The target is a DUF6883 domain-containing protein from the Microgenomates group, or possibly one domain of it: MYYVVGMKLPNGEVALVSTKKIKNYLLSIEHPVGKLKAKFFNTTGFSQKDAKKLEQLLLKIAAENELTEITSSEYGKKYIIEGTIKSSKGKSVRIQTIWIVETGKTRPRFITAYPV

The starting design is a 75-residue helical minibinder: MSIEDLLRRAARAYVKVNRGGDPDEAAEEIYKIALEEFGSEEKALQVVEKFLELFRKGLPESFDEEMEELLRELQ

Predicted complex (target, then binder):
Amino acid sequence: MYYVVGMKLPNGEVALVSTKKIKNYLLSIEHPVGKLKAKFFNTTGFSQKDAKKLEQLLLKIAAENELTEITSSEYGKKYIIEGTIKSSKGKSVRIQTIWIVETGKTRPRFITAYPV
Amino acid sequence: MSIEDLLRRAARAYVKVNRGGDPDEAAEEIYKIALEEFGSEEKALQVVEKFLELFRKGLPESFDEEMEELLRELQ
Repeated sequence: MYYVVGMKLPNGEVALVSTKKIKNYLLSIEHPVGKLKAKFFNTTGFSQKDAKKLEQLLLKIAAENELTEITSSEYGKKYIIEGTIKSSKGKSVRIQTIWIVETGKTRPRFITAYPV
Repeated sequence: MSIEDLLRRAARAYVKVNRGGDPDEAAEEIYKIALEEFGSEEKALQVVEKFLELFRKGLPESFDEEMEELLRELQ
């Protein structure tokens, strides 16, 4: 792990987000485990129909926000970025997002998000 | 299955996620194992929530102790 100040996600402007994971896990109140996070996002004003909206907000965080932390592993480098998202209903919440650049790859990929 | 086996599998999942694995995939695996052990969705979700909490906080030295304490409480 190493600490960075003022640094942004390398290649963040071309980051990848799985719309399927957002829709079918993060925003799915029917998923047995994902519903824990879906309840949080629903309270913020995001439901499954907002999957593309949340995807765009996550991509904006990846492109624009400063890193909080970097850690390295045999899988690659994991980048932690905090950001604020605002739903169509006007609620704003702060989230922690996690991205990976896999060993041998250049584009970061969204892993998951947590409330802060 | 035993609490010791569940703890061992949770510890393996913790290491994999620290190496860049997906914590949501690990949580799904842990959910299935805990559901099999305890027969209760509520208990299985408590195990998953503790696992994700410990991973997010980065507390590897206390992981085994905190997980074992919860698992014993749920028995």

The site has a helical side, where the target presents Lys21, Tyr25, Val33, Lys35, Leu36 and Lys37, with His31 and Pro32 in a connecting loop. Its other side is built from strands carrying Ser73, Lys78, Ile111, Thr112 and Tyr114, with Tyr75 in a loop. Every structure and binding effect here is a computed estimate, and none has been measured. Each candidate mutates the incumbent, the best binder so far.

Would you expect D24Y, E41W and F55Q together to help the binder engage the target? No, they are predicted to hinder it, and the starting design stays. The binder's Asp24, in helix 2, forms salt bridges with the target's Lys21 and Lys37 and hydrogen bonds with Tyr25 and Thr112. In helix 3, Glu41 has no stable contact and Phe55 only grazes the target. The candidate cannot be placed reliably, plausibly because a bulky, neutral tyrosine replaces that well-connected carboxylate.

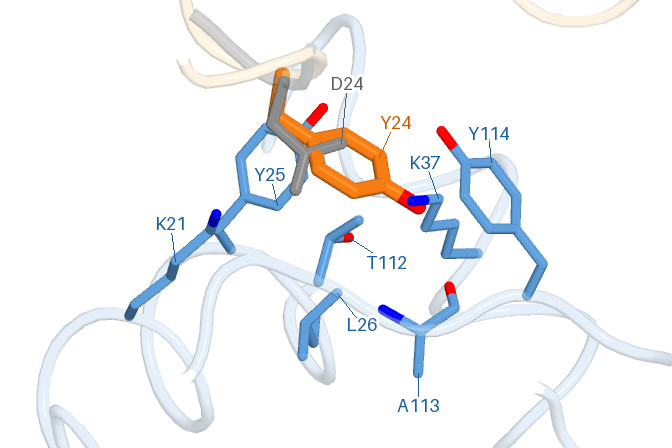
D24Y laid onto the earlier pose, with the old side chain gray, the new one orange, and target residues including Lys21, Tyr25 and Lys37 blue. In every panel, a dashed line is a polar contact in that particular model; only those that persist from model to model count as bonds in the text.

True or false: the candidate with R19M, E28N and V48M is predicted to bind less tightly than the incumbent. True, and it is dropped. The binder's Arg19 meets the target's Ser73 and Tyr75, Glu28 lies against Tyr25, His31 and Val33, and Val48 brushes Val33 and Leu36. A shorter asparagine might lose reach, or methionine at 48 might crowd the interface, but no dependable complex emerges to settle it.

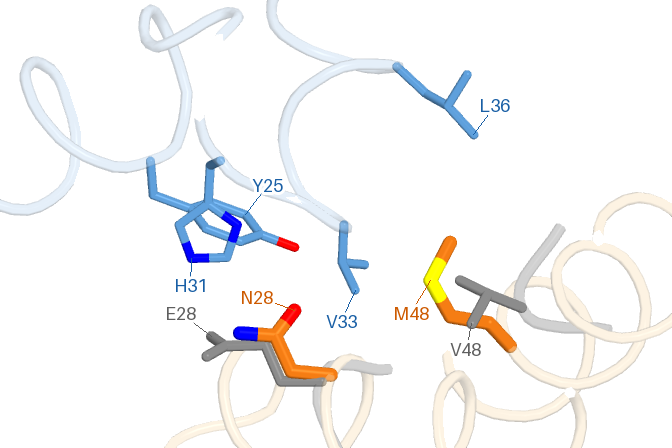
E28N and V48M beside the target's Tyr25, His31, Val33 and Leu36.

For predicted binding, is R19S an upgrade or a downgrade? Neither; it is a sideways move and is not kept. At this helix 1 position, serine still touches the target's Tyr75, although the backbone hydrogen bond to Ser73 disappears. Arginine's length and charge seem dispensable here.

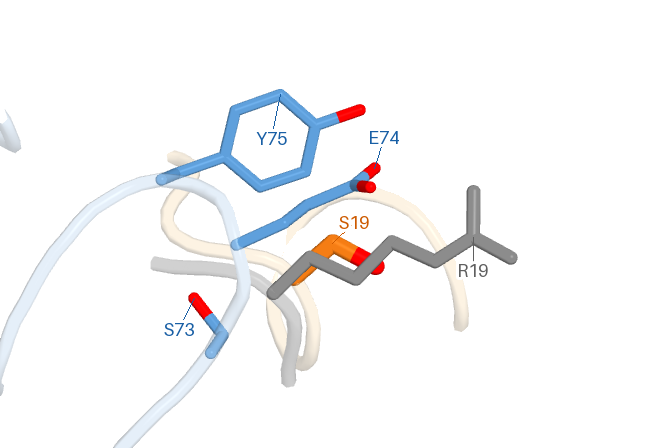
R19S near the target's Ser73, Glu74 and Tyr75.

Is D64S predicted to strengthen or weaken binding? To strengthen it, so this candidate becomes the incumbent. The binder's position 64, in helix 4, has no lasting target contact as either aspartate or serine. The mutation removes a negative charge, but the contacts do not explain the gain.

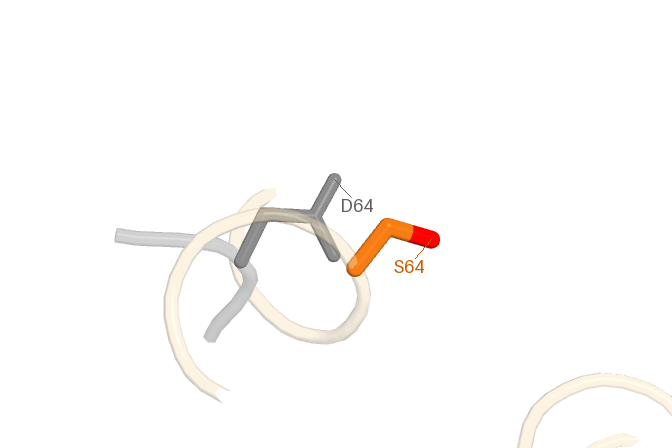
D64S, with no target residue close enough to draw.

What do you think: do P23Y and D24I leave the target more firmly bound in the model? No, much less firmly, and both are discarded. The binder's Pro23 rests on the target's Ile111 at the start of helix 2, and tyrosine there needs far more room. Isoleucine at 24 can neither pair with lysines nor hydrogen bond through its side chain. Either could explain why no convincing arrangement is found.

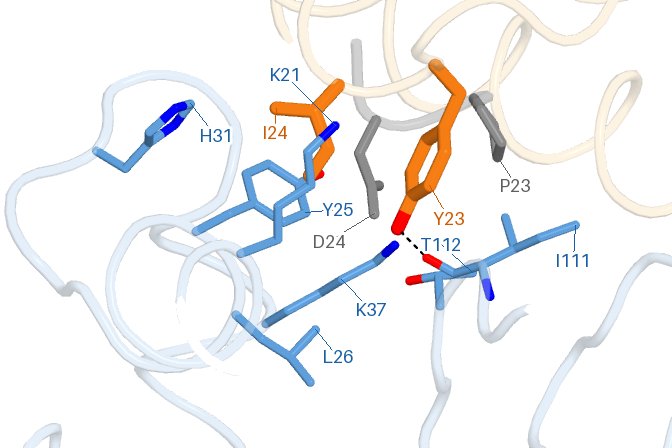
D24I and P23Y among the target's Lys21, Tyr25, Lys37, Ile111 and Thr112.

Plainly put, do D24S and L45K help or harm predicted binding? They harm it badly, and the incumbent stands. Serine is small and polar, but lacks the charge the binder's Asp24 offers the target's lysines. Meanwhile Leu45, in helix 3, gives up a hydrophobic match with the target's Leu36 for a positive charge. With the complex now uncertain, the blame cannot be divided.

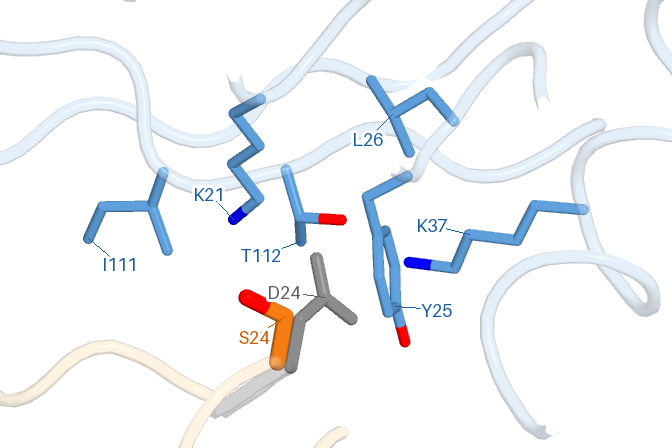
D24S laid onto the earlier pose, near the target's Lys21, Tyr25, Lys37 and Thr112.

Would you expect V48A and F55H to improve engagement? Yes, they should help greatly, and both are carried forward. In the binder's helix 3, Ala48 nestles against the target's Val33, which valine only skimmed. Phe55 had no persistent contact in the incumbent, whereas His55 both leans on and hydrogen bonds to the target's Tyr114. Elsewhere, the binder's Pro23 gains contact with Thr112 and Arg56 loses a hydrogen bond to Gln96. A smaller side chain and a polar ring may let the helix seat more closely, though neither is tested alone.

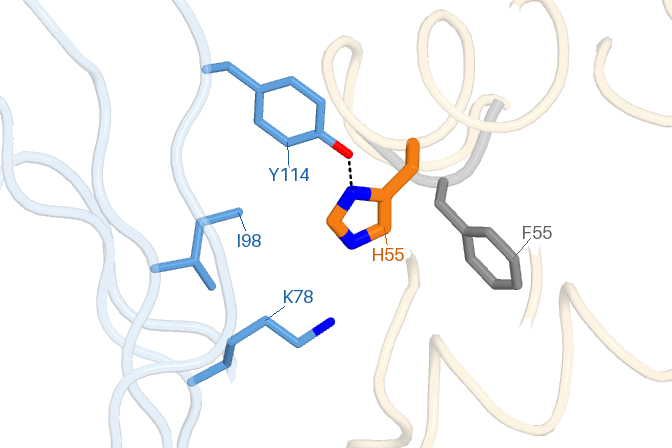
F55H with the target's Lys78, Ile98 and Tyr114.

True or false: E28L with E49M weakens predicted binding. True, so neither is retained. The binder's Leu28 still touches the target's His31 and Val33, but loses glutamate's hydrogen bond to His31 and its contact with Tyr25. Met49 keeps the target's Leu36 and adds Val33, and the binder's Arg56 regains its bond to Gln96. Those gains apparently fail to offset the losses at 28, suggesting that a polar tip matters there.

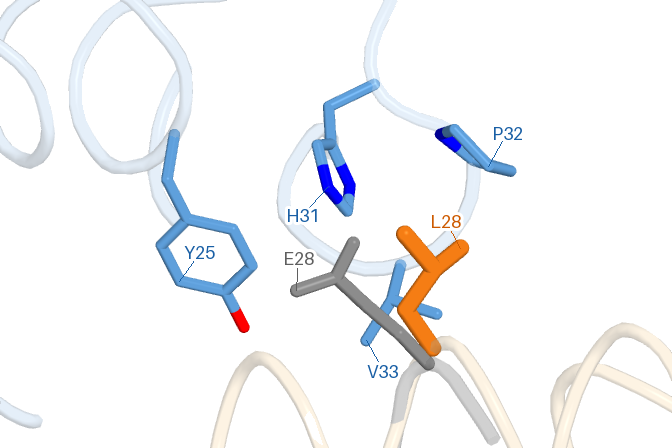
E28L against the target's Tyr25, His31, Pro32 and Val33.

Is the candidate with G20V, D22I and H55Y a predicted upgrade or downgrade? A large downgrade, and it is set aside. In the binder's first loop, Gly20 sits just within reach of the target's Ile100 and Ile111, and Asp22 forms a salt bridge with Lys21. The branched replacements may strain the loop and remove that charge, while tyrosine may be too large for His55's place by the target's Tyr114. The model offers no trustworthy placement to check these ideas.

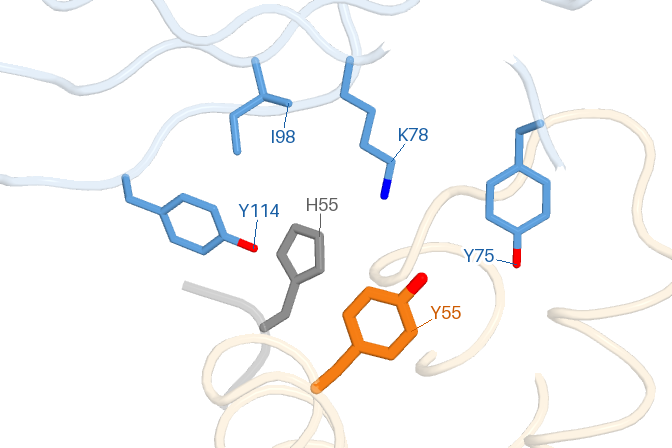
H55Y near the target's Tyr75, Lys78, Ile98 and Tyr114.

Are R19Y, D24Q and E28F predicted to strengthen or weaken binding? To weaken it sharply, leaving the incumbent in place. The binder's Arg19, beside the target's Tyr75, becomes aromatic, and both interface acids of helix 2 vanish. Glutamine cannot reproduce Asp24's salt bridges, nor phenylalanine Glu28's hydrogen bond to the target's His31. That combined loss probably explains why the binder finds no clear position.

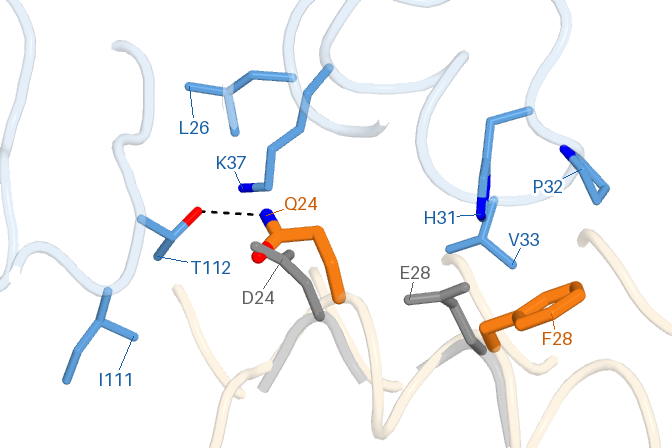
D24Q and E28F with the target's His31, Val33, Lys37 and Thr112.

In your view, do D22Q, E28S and R56I give a firmer modelled hold on the target? No, a far looser one, and they go no further. The binder gives up Asp22's charge opposite the target's Lys21 and Glu28's reach toward His31. It also loses Arg56, which lies along the target's Tyr114 and hydrogen bonds to the backbone of Pro115. The resulting complex is too uncertain to show which loss counts most.

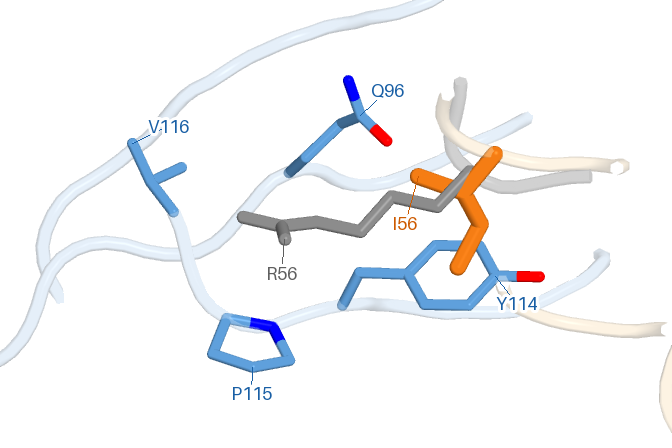
R56I laid onto the earlier pose, near the target's Gln96, Tyr114 and Pro115.

Simply put, do V17A, R19L and E68M help or harm predicted binding? They help, and all three join the incumbent. The binder's Ala17 preserves a backbone hydrogen bond to the target's Lys78, which needs no particular side chain. Leu19 keeps Tyr75, adds packing against Ser73 and restores the backbone bond to it. Met68, in helix 4, makes no regular contact. The binder's Leu45 and Leu52 also pick up Lys35 and Tyr114, respectively, while Arg56 releases Pro115. Closer packing is a likely cause, but no single mutation can claim it.

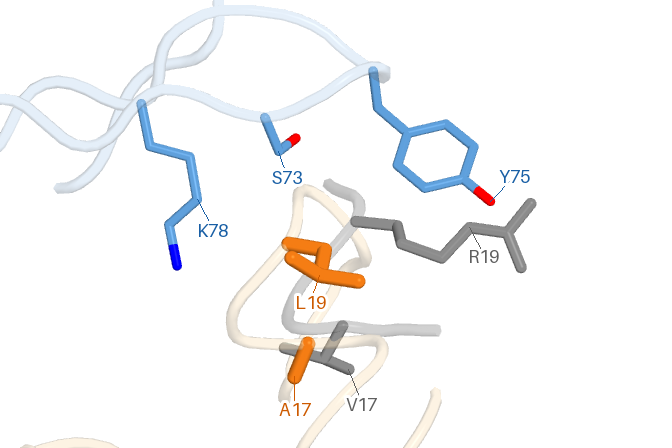
R19L and V17A beside the target's Ser73, Tyr75 and Lys78.

Would you expect I33L, E49K and L59V to aid engagement? No, predicted engagement seems unaffected, and the incumbent remains. The binder's positions 33 and 59 stay out of steady contact. Lys49 touches the target's Leu36 just as glutamate did, presumably through the hydrocarbon stem both share. The binder's Arg56 recovers its bond to Pro115, with no evident net benefit.

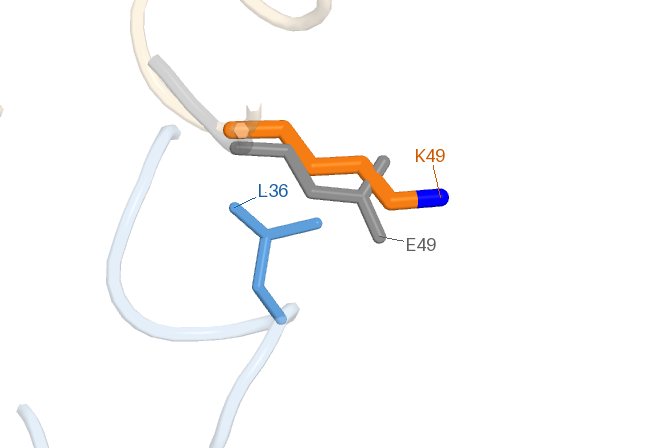
E49K beside the target's Leu36.

True or false: D22N, L45F and L52M make predicted binding less tight. True, by a wide margin, so they are rejected. Asparagine resembles the binder's Asp22 but cannot form its salt bridge with the target's Lys21. Leu45, against Lys35 and Leu36, and Leu52, against Tyr114, stay hydrophobic but change shape. Lost charge or poorer fit could be responsible, as no credible complex is predicted.

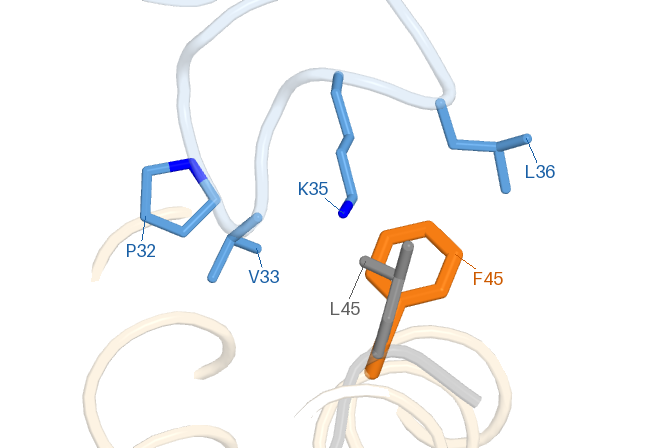
L45F near the target's Pro32, Val33, Lys35 and Leu36.

For predicted binding, do E25K, E49K and P60T amount to an upgrade or a downgrade? Neither, and they are not adopted. The binder's positions 25, in helix 2, and 60, in helix 4, have no sustained target contact before or after. Lys49 again rests against the target's Leu36, so reversing this charge appears to be tolerated.

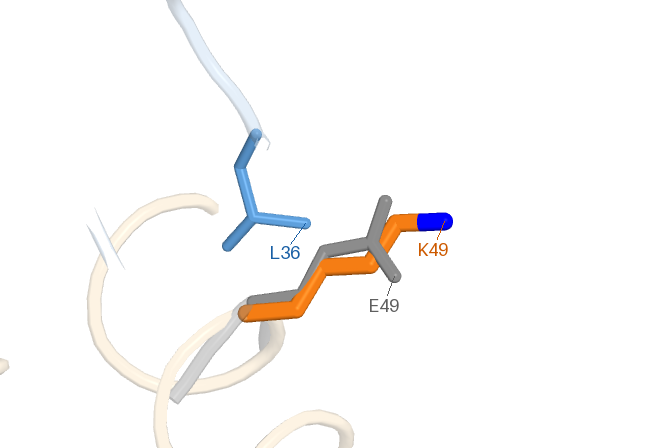
E49K next to the target's Leu36.

Is E73R predicted to strengthen or weaken binding? Neither; it stays about the same, as does the incumbent. The binder's position 73, near the end of helix 4, lies away from the target with either side chain, which probably explains why its charge matters little.

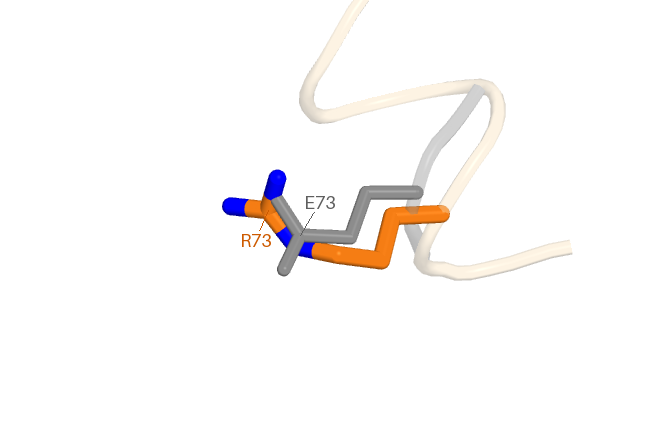
E73R, with no target residue near enough to appear.

Do you suppose R12K, I33L and E49K leave the target more firmly bound in the model? No, about as firmly, so the incumbent holds. The binder's positions 12 and 33 receive conservative swaps and make no consistent target contact, while Lys49 maintains its contact with the target's Leu36.

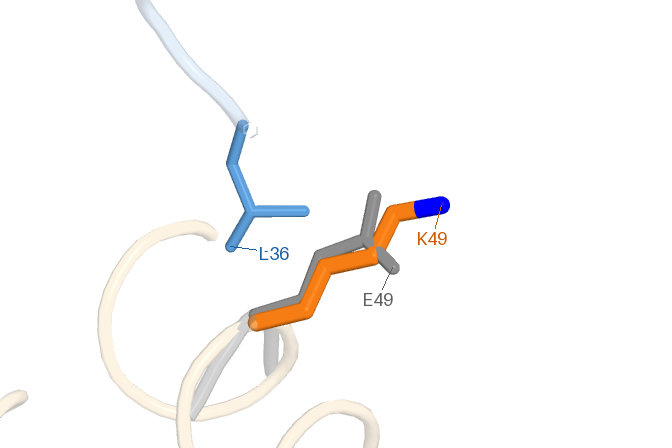
E49K with the target's Leu36.

The best design overall carries V17A, R19L, V48A, F55H, D64S and E68M. Its interface is modelled with confidence, and it is predicted to bind far better than the start: MSIEDLLRRAARAYVKANLGGDPDEAAEEIYKIALEEFGSEEKALQVAEKFLELHRKGLPESFSEEMMELLRELQ

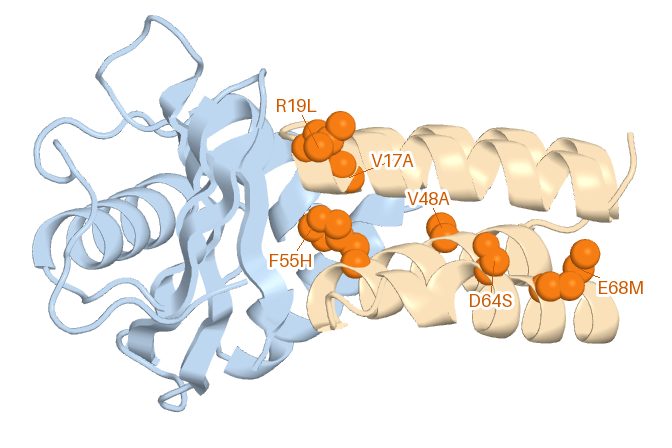
The final complex, with the target pale blue, the binder pale orange and the side chains that differ from the start as orange spheres.

The predictions favor a binder with acids facing the target's helical side: Asp22 at Lys21, Asp24 between Lys21 and Lys37 with bonds to Tyr25 and Thr112, and Glu28 at His31. Every candidate replacing one of these fares worse, although always with other mutations present. Nearby, the binder's Pro23 covers the target's Ile111 and Thr112, and its Tyr31 covers Pro32 and Val33.

Along the binder's helix 3, the predictions favor leucine at 45 against Lys35 and Leu36, a small alanine at 48 against Val33, and Leu52, a hydrogen-bonding His55 and Arg56 around Tyr114. Position 49 accepts either charge beside Leu36. In helix 1, Ala17 and Leu19 supply backbone bonds to the target's Lys78 and Ser73, with the leucine also covering Tyr75. The changes to avoid, on this computed evidence, are neutralizing the three acids and, more tentatively, adding bulk at the binder's positions 20, 23, 45, 48 or 55.